# Designing an antibody Fv against a bacterial PIN domain-containing protein

Target sequence: MRLLIDTHALIWAVEAPERLGETAAEAIRTPSNMLLLGAGSIWELAIKTSLKKLSLSIPYRSWIEQAMEALGATLLPITVDHADVQAGLPWHHRDPFDRLLAAQAKVEHLPLISADLVFDLYGVTRIG

Starting heavy (HC) and light (LC) chains, each numbered sequentially: VH: EVTLKESGPALVKPTQTLTLTCTFSGFSLNERLMAAGWIRQPPGKALEWLANIRYTDRKYYNPSLKNRLTISKDTSKNQVVLTMTNMDPVDTATYYCARVGISRIYVWGQGTMVTVSS VL: DIQMTQSPSSLSASVGDRVTITCLASEDINNVLAWYQQKPGKAPKLLIYAADKLQSGVPSRFSGSGSGTDYTLTISSLQPEDFATYYCQQGRDNTYTFGGGTKVEIK

Here is the predicted structure of the unmutated complex.
């Protein structure tokens, strides 16, 4: 099964797996699942690190590379369809990274690994 | 819960090759986020990291020992294996297997003492 | 290789004392530093990672601080179960280096 992972679930999976919900942890651990990391999540990590709003266990560039390798995750790039759907989403909240993830999940028909209940409002299948 | 058990010879002669096996219980080496490693500690001395192996089979070695070390995994047996060539009495130590993360060691085995002498 | 110099090599303290242990890295390790506790005959146990982050299940009397090359482990009020040897470990660049250890003994 192809699964999209949100930024906080990724951080927890790598840094504090005990903080993941049971269903999310099982989905991440299962080798037959294909984990996708949105390009927007990489951008979000870079911005939050630059603003000193996020502290990772190693510098963010190495952290991203090692996290993707450790998880066997592959990158999901941003397409015009993703951006177009994101532009038309209802404003349930203002986080541009979460709105992009929701759009990507809808366009690609991907369940999203996330503890954030806001994704239910966008009609995304949430594992979390 | 995760447990790790080292096995291998307690005594090795100089120049011989040491093979150590770590058997994991409470999780599968085929699981994502799973990484394993080996660390040793000579009697009364500091810890020394030897090698790590990740879920993706990516391997990392202590640069000063790289030519002597091989780490591998057998997911069907839930085992990680360390091979160290050309053993010398200075290699006498307790050898630990471990569950490792990207920058730290989460869980350690009990360790196995390996003595190198003629 | 990045070398870690740990001090002191040993210290004596009483229950309730504040204990401070330092580690000096040979180059900037960008806070990629962990602290371990090892009791005699036992494997080490992780206490602190990323210089100042407390591992789950570790008592809050343990804290870490520092940056760049200089790092510190502090035990705010030493308990009987804290008499052990403590090691720092850098983890930058996918290789690990340990300090020489600090033995904390009961006075």

All structures and changes in binding here are predictions, not measurements.

## 1. HC 31 and 102, LC 50

With HC E31→Q, HC I102→S and LC A50→G, affinity is estimated to be far below that of the starting design, our running best. Originally, HC E31 forms a salt bridge with target R29, LC A50 touches target S57, and HC I102 sits against target V14, I58, W63 and Q66. The mutant cannot be placed reliably. Small, polar serine probably suits that largely hydrophobic patch poorly, though its effect is not isolated.

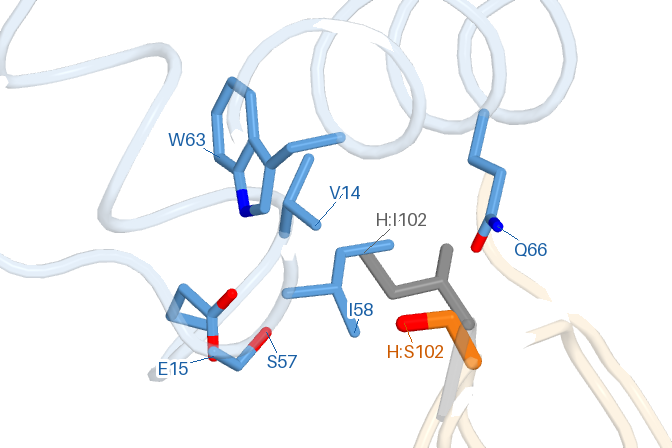
HC I102→S near target V14, I58 and W63, with the old side chain gray, the new orange and target residues blue. Dashes in these pictures mark polar contacts in a single prediction; only those that persist from model to model count as bonds in the text.

## 2. HC 30, 36, 54 and 55

HC N30→D, A36→V, R54→N and Y55→F versus the running best: much weaker predicted binding. Beforehand, HC R54 bonds to target Q66 and E69, HC N30 and Y55 only graze the target, and HC A36 has no stable contact. No dependable structure emerges, leaving the cause unresolved.

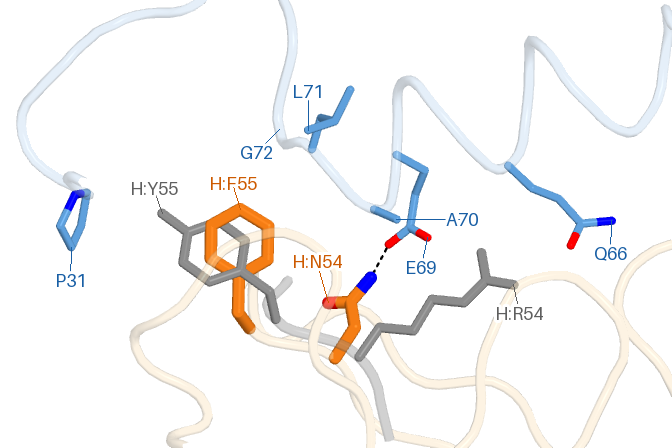
HC Y55→F and R54→N near target Q66, E69 and A70.

## 3. HC 31 and 102, LC 30 and 53

HC E31→M and I102→F with LC N30→E and K53→R are a predicted gain, and become the running best. In CDR-H3, HC F102 keeps target V14, W63 and Q66, trades I58 for A67, and adds a backbone hydrogen bond to Q66. An aromatic ring may fill this patch better.

Where lysine merely touched target S55, LC R53 hydrogen-bonds to target S55 and L56 and forms a salt bridge with E15, as HC R104 loses its own. Arginine's broad tip can serve several partners. HC M31 touches target R29 without the former charge pairing, and LC E30 stays on target P59. No single mutation can take the credit.

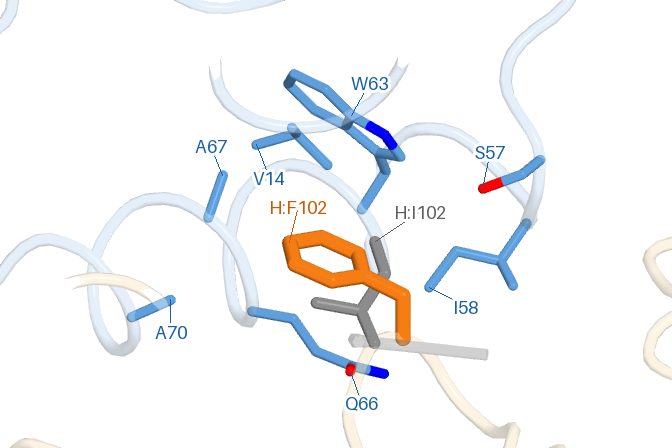
HC I102→F among target V14, W63, Q66 and A67.

## 4. HC 30, 31, 32 and 54

Compared with the running best, HC N30→M, M31→Y, R32→M and R54→K are computed to bind far worse. CDR-H1 gives up packing on target P31 and R29, and HC K54 lacks the salt bridge to target E69. HC R32 had hydrogen-bonded to the backbone of target T30, N33 and L71. Methionine's side chain cannot donate such bonds, which plausibly contributes.

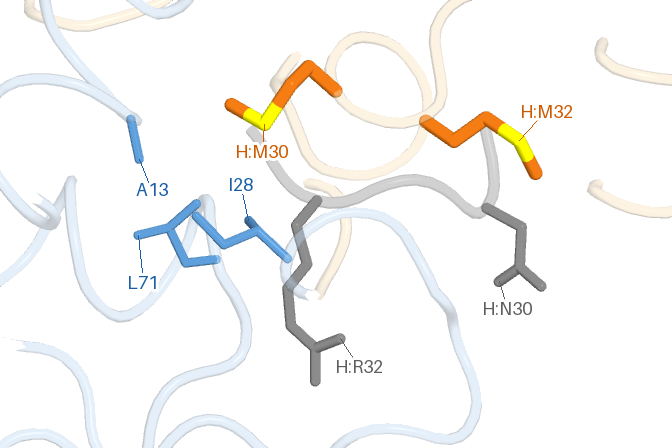
HC R32→M and N30→M near target A13, I28 and L71, with the old binder overlaid on the new pose.

## 5. HC 28 and 56

The affinity of the HC S28→L, T56→R mutant is estimated to exceed that of the running best, and both mutations carry forward. HC L28, like the serine, makes no lasting contact. HC R56 rests against target E69 without threonine's hydrogen bond. Elsewhere, HC Y55 gains packing on target E69 and HC R104 regains its salt bridge to target E15, so the benefit may be indirect.

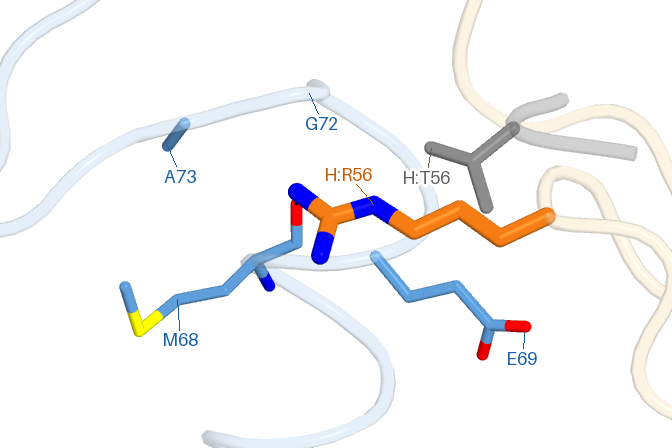
HC T56→R beside target M68, E69 and G72.

## 6. HC 55, LC 49

HC Y55→F and LC Y49→L versus the running best: weaker predicted binding. Lacking the hydroxyl, HC F55 keeps target A70 but exchanges E69 for L71 and G72. LC L49 only brushes target S57, where tyrosine packed. HC R56 also leaves target E69, and HC F102 loses its hydrogen bond. Either tyrosine may help seat the neighboring loops.

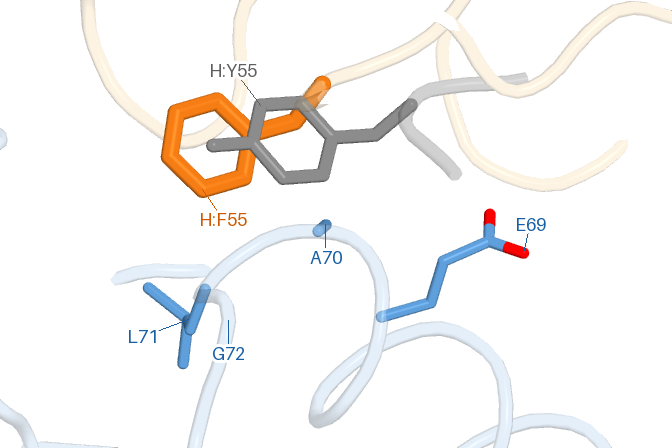
HC Y55→F beside target E69, A70, L71 and G72.

## 7. HC 103 and 104

HC S103→D with R104→L is a large predicted loss. HC D103 gains packing on target I58, but leucine cannot reproduce arginine's salt bridge to target E15 or hydrogen bond to S57. Both mutations make CDR-H3 more negative, which is probably unfavorable near target E15.

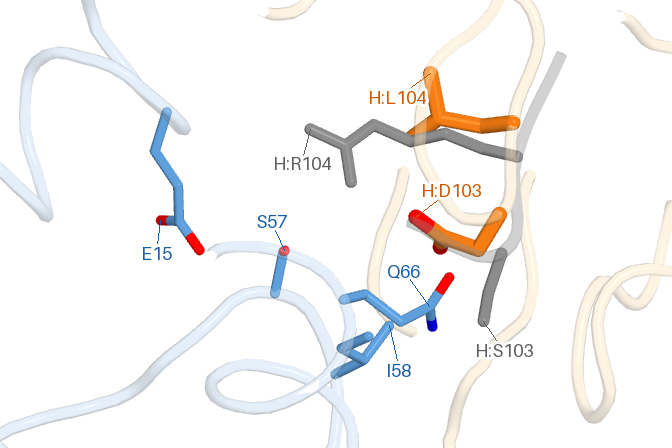
HC S103→D and R104→L near target E15, S57 and I58.

## 8. HC 54, 56 and 102, LC 49

Against the running best, HC R54→H, R56→K and F102→N with LC Y49→N come out far worse in prediction. The old residues contact target E69, S57 and the patch around W63; the mutant has no reliable placement. Polar asparagine at HC 102 is a likely contributor, echoing the earlier serine.

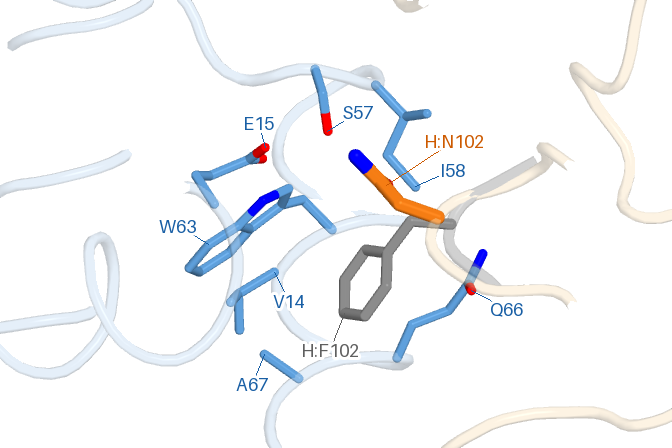
HC F102→N, overlaid on the earlier pose, near target V14, I58 and W63.

## 9. HC 54, 55, 102 and 104

With HC R54→T, Y55→R, F102→V and R104→G, estimated affinity falls far below the running best. The replaced side chains engaged target E69, A70, W63 and E15, among others, and the new binding geometry is uncertain. Valine is hydrophobic but perhaps too small, although the accompanying mutations prevent a firm conclusion.

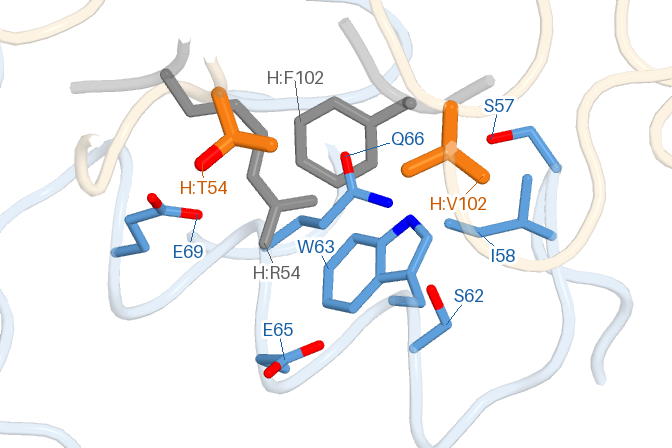
HC F102→V and R54→T, overlaid on the earlier pose, near target W63, Q66 and E69.

## 10. HC 54, 58 and 104, LC 50

HC R54→S, R58→K and R104→N with LC A50→L versus the running best: much weaker modelled binding. Salt bridges from HC 54 and 104 disappear, while HC 58 switches from target E65 to E69. LC L50 meets target I58 and P59 instead of S57, and the antibody shifts. Lost charge pairing and added bulk could both displace it.

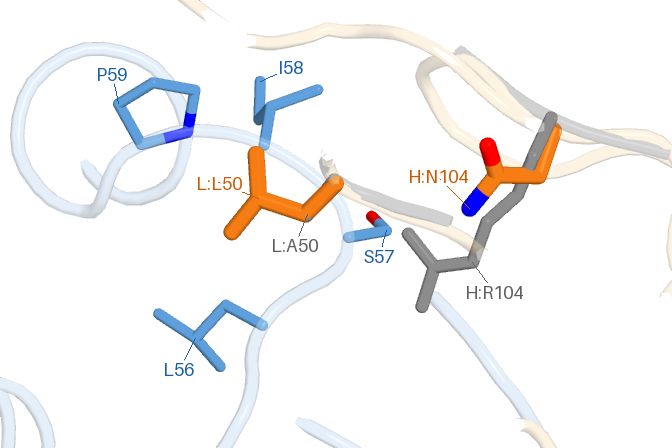
LC A50→L and HC R104→N near target S57, I58 and P59, with the old binder overlaid on the new pose.

## 11. HC 54 and 58

HC R54→N with R58→G is predicted to be roughly binding-neutral, so the running best stays. Their salt bridges to target E69 and E65 vanish, but HC N54 still touches and hydrogen-bonds to target E69. These charges therefore seem dispensable, suggesting that mutant 2 suffered mainly from its other mutations, although its background differed.

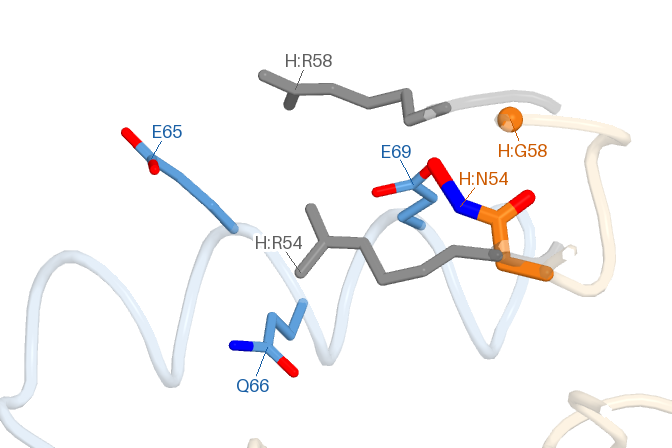
HC R54→N and R58→G near target E65, Q66 and E69.

## 12. HC 33 and 101, LC 50

Relative to the running best, HC L33→R, HC G101→T and LC A50→S are computed to bind far worse. HC 33 exchanges its backbone pairing with target A70 for hydrogen bonds to the backbone of I28 and L71. HC T101 reaches target E15, and LC S50 only skims target S57. The antibody shifts and HC R32 loses contacts, perhaps because the larger side chains do not fit the original arrangement.

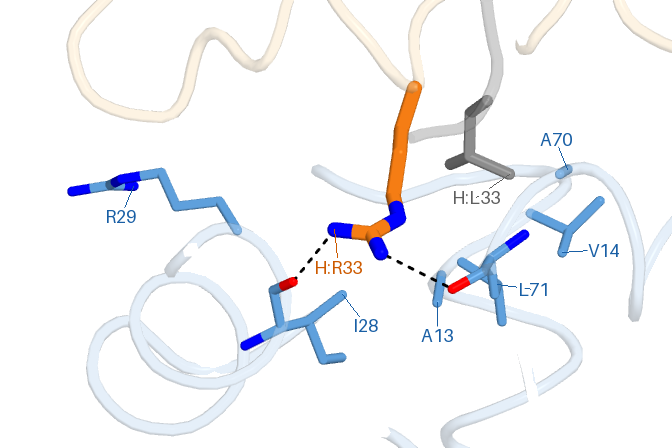
HC L33→R near target I28, A70 and L71.

## 13. HC 32 and 54

For HC R32→S with R54→K, affinity is estimated to be far lower than for the running best. Serine loses arginine's hydrogen bonds to the backbone of target I28, N33 and L71, while HC K54 scarcely reaches target Q66, and the antibody moves. Since HC 54 tolerated asparagine, losing HC R32 is the likelier cause, though both mutants lacking it also carry HC K54.

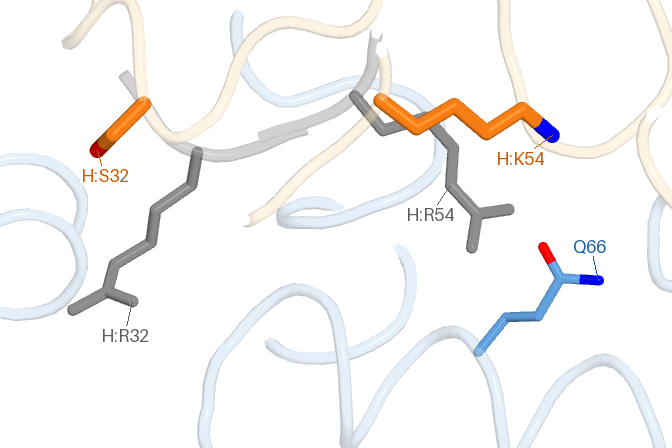
HC R32→S and R54→K with target Q66, the old binder overlaid on the new pose.

## 14. HC 57 and 103, LC 92

HC D57→G, HC S103→G and LC R92→L versus the running best: stronger predicted binding, and all are kept. In CDR-L3, LC L92 lies against target P59, a nonpolar pairing where arginine had no stable contact. HC 57 remains off the target, and HC G103 still grazes target I58. The new packing may explain the gain, but the glycines could also ease loop strain.

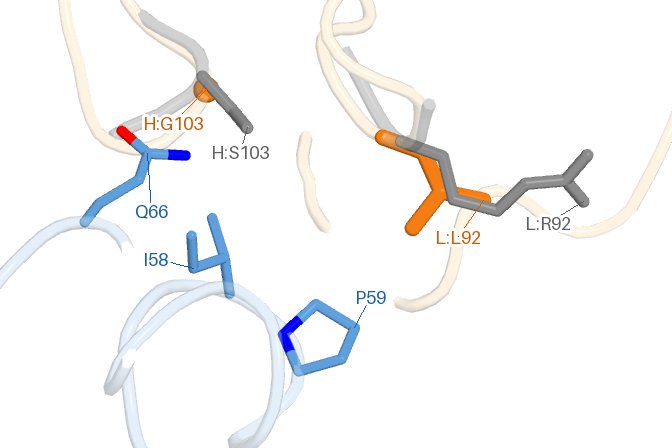
HC S103→G and LC R92→L near target I58, P59 and Q66.

## What the target wants

Mutant 14 is the overall best, with predicted binding far better than at the start. It carries HC S28→L, E31→M, T56→R, D57→G, I102→F and S103→G, plus LC N30→E, K53→R and R92→L.

Final sequence: VH: EVTLKESGPALVKPTQTLTLTCTFSGFLLNMRLMAAGWIRQPPGKALEWLANIRYRGRKYYNPSLKNRLTISKDTSKNQVVLTMTNMDPVDTATYYCARVGFGRIYVWGQGTMVTVSS VL: DIQMTQSPSSLSASVGDRVTITCLASEDIENVLAWYQQKPGKAPKLLIYAADRLQSGVPSRFSGSGSGTDYTLTISSLQPEDFATYYCQQGLDNTYTFGGGTKVEIK

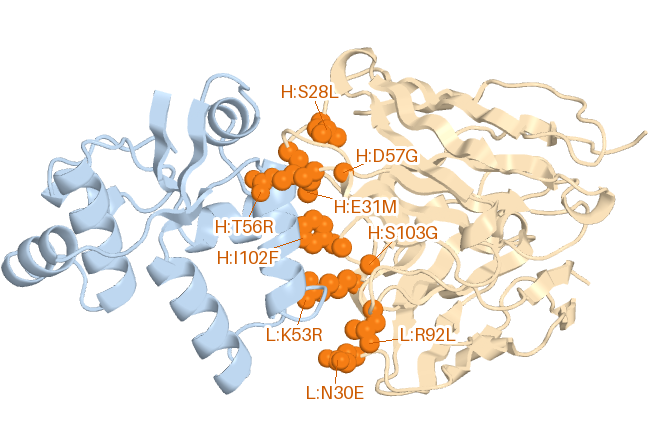
The final complex, with the target pale blue, the binder pale orange and mutated side chains as orange spheres.

The predictions favor a large hydrophobic side chain at HC 102, particularly phenylalanine, against target V14, I58, W63 and A67. They favor arginine at HC 32, bonding to the target backbone around I28 to N33, and at LC 53 and HC 104, near target E15, S55 and S57. Supporting contacts come from HC L33 and Y55 at target A70, LC Y49 and A50 at target S57, and LC L92 at target P59. Near target E69, a neutral hydrogen bond donor at HC 54 can apparently replace arginine.

Because mutations came in groups, the warnings are inferences: the predictions disfavor small or polar residues at HC 102, losing arginine at HC 32 or 104, a more negative CDR-H3, and extra bulk at HC 33, HC 101 or LC 50.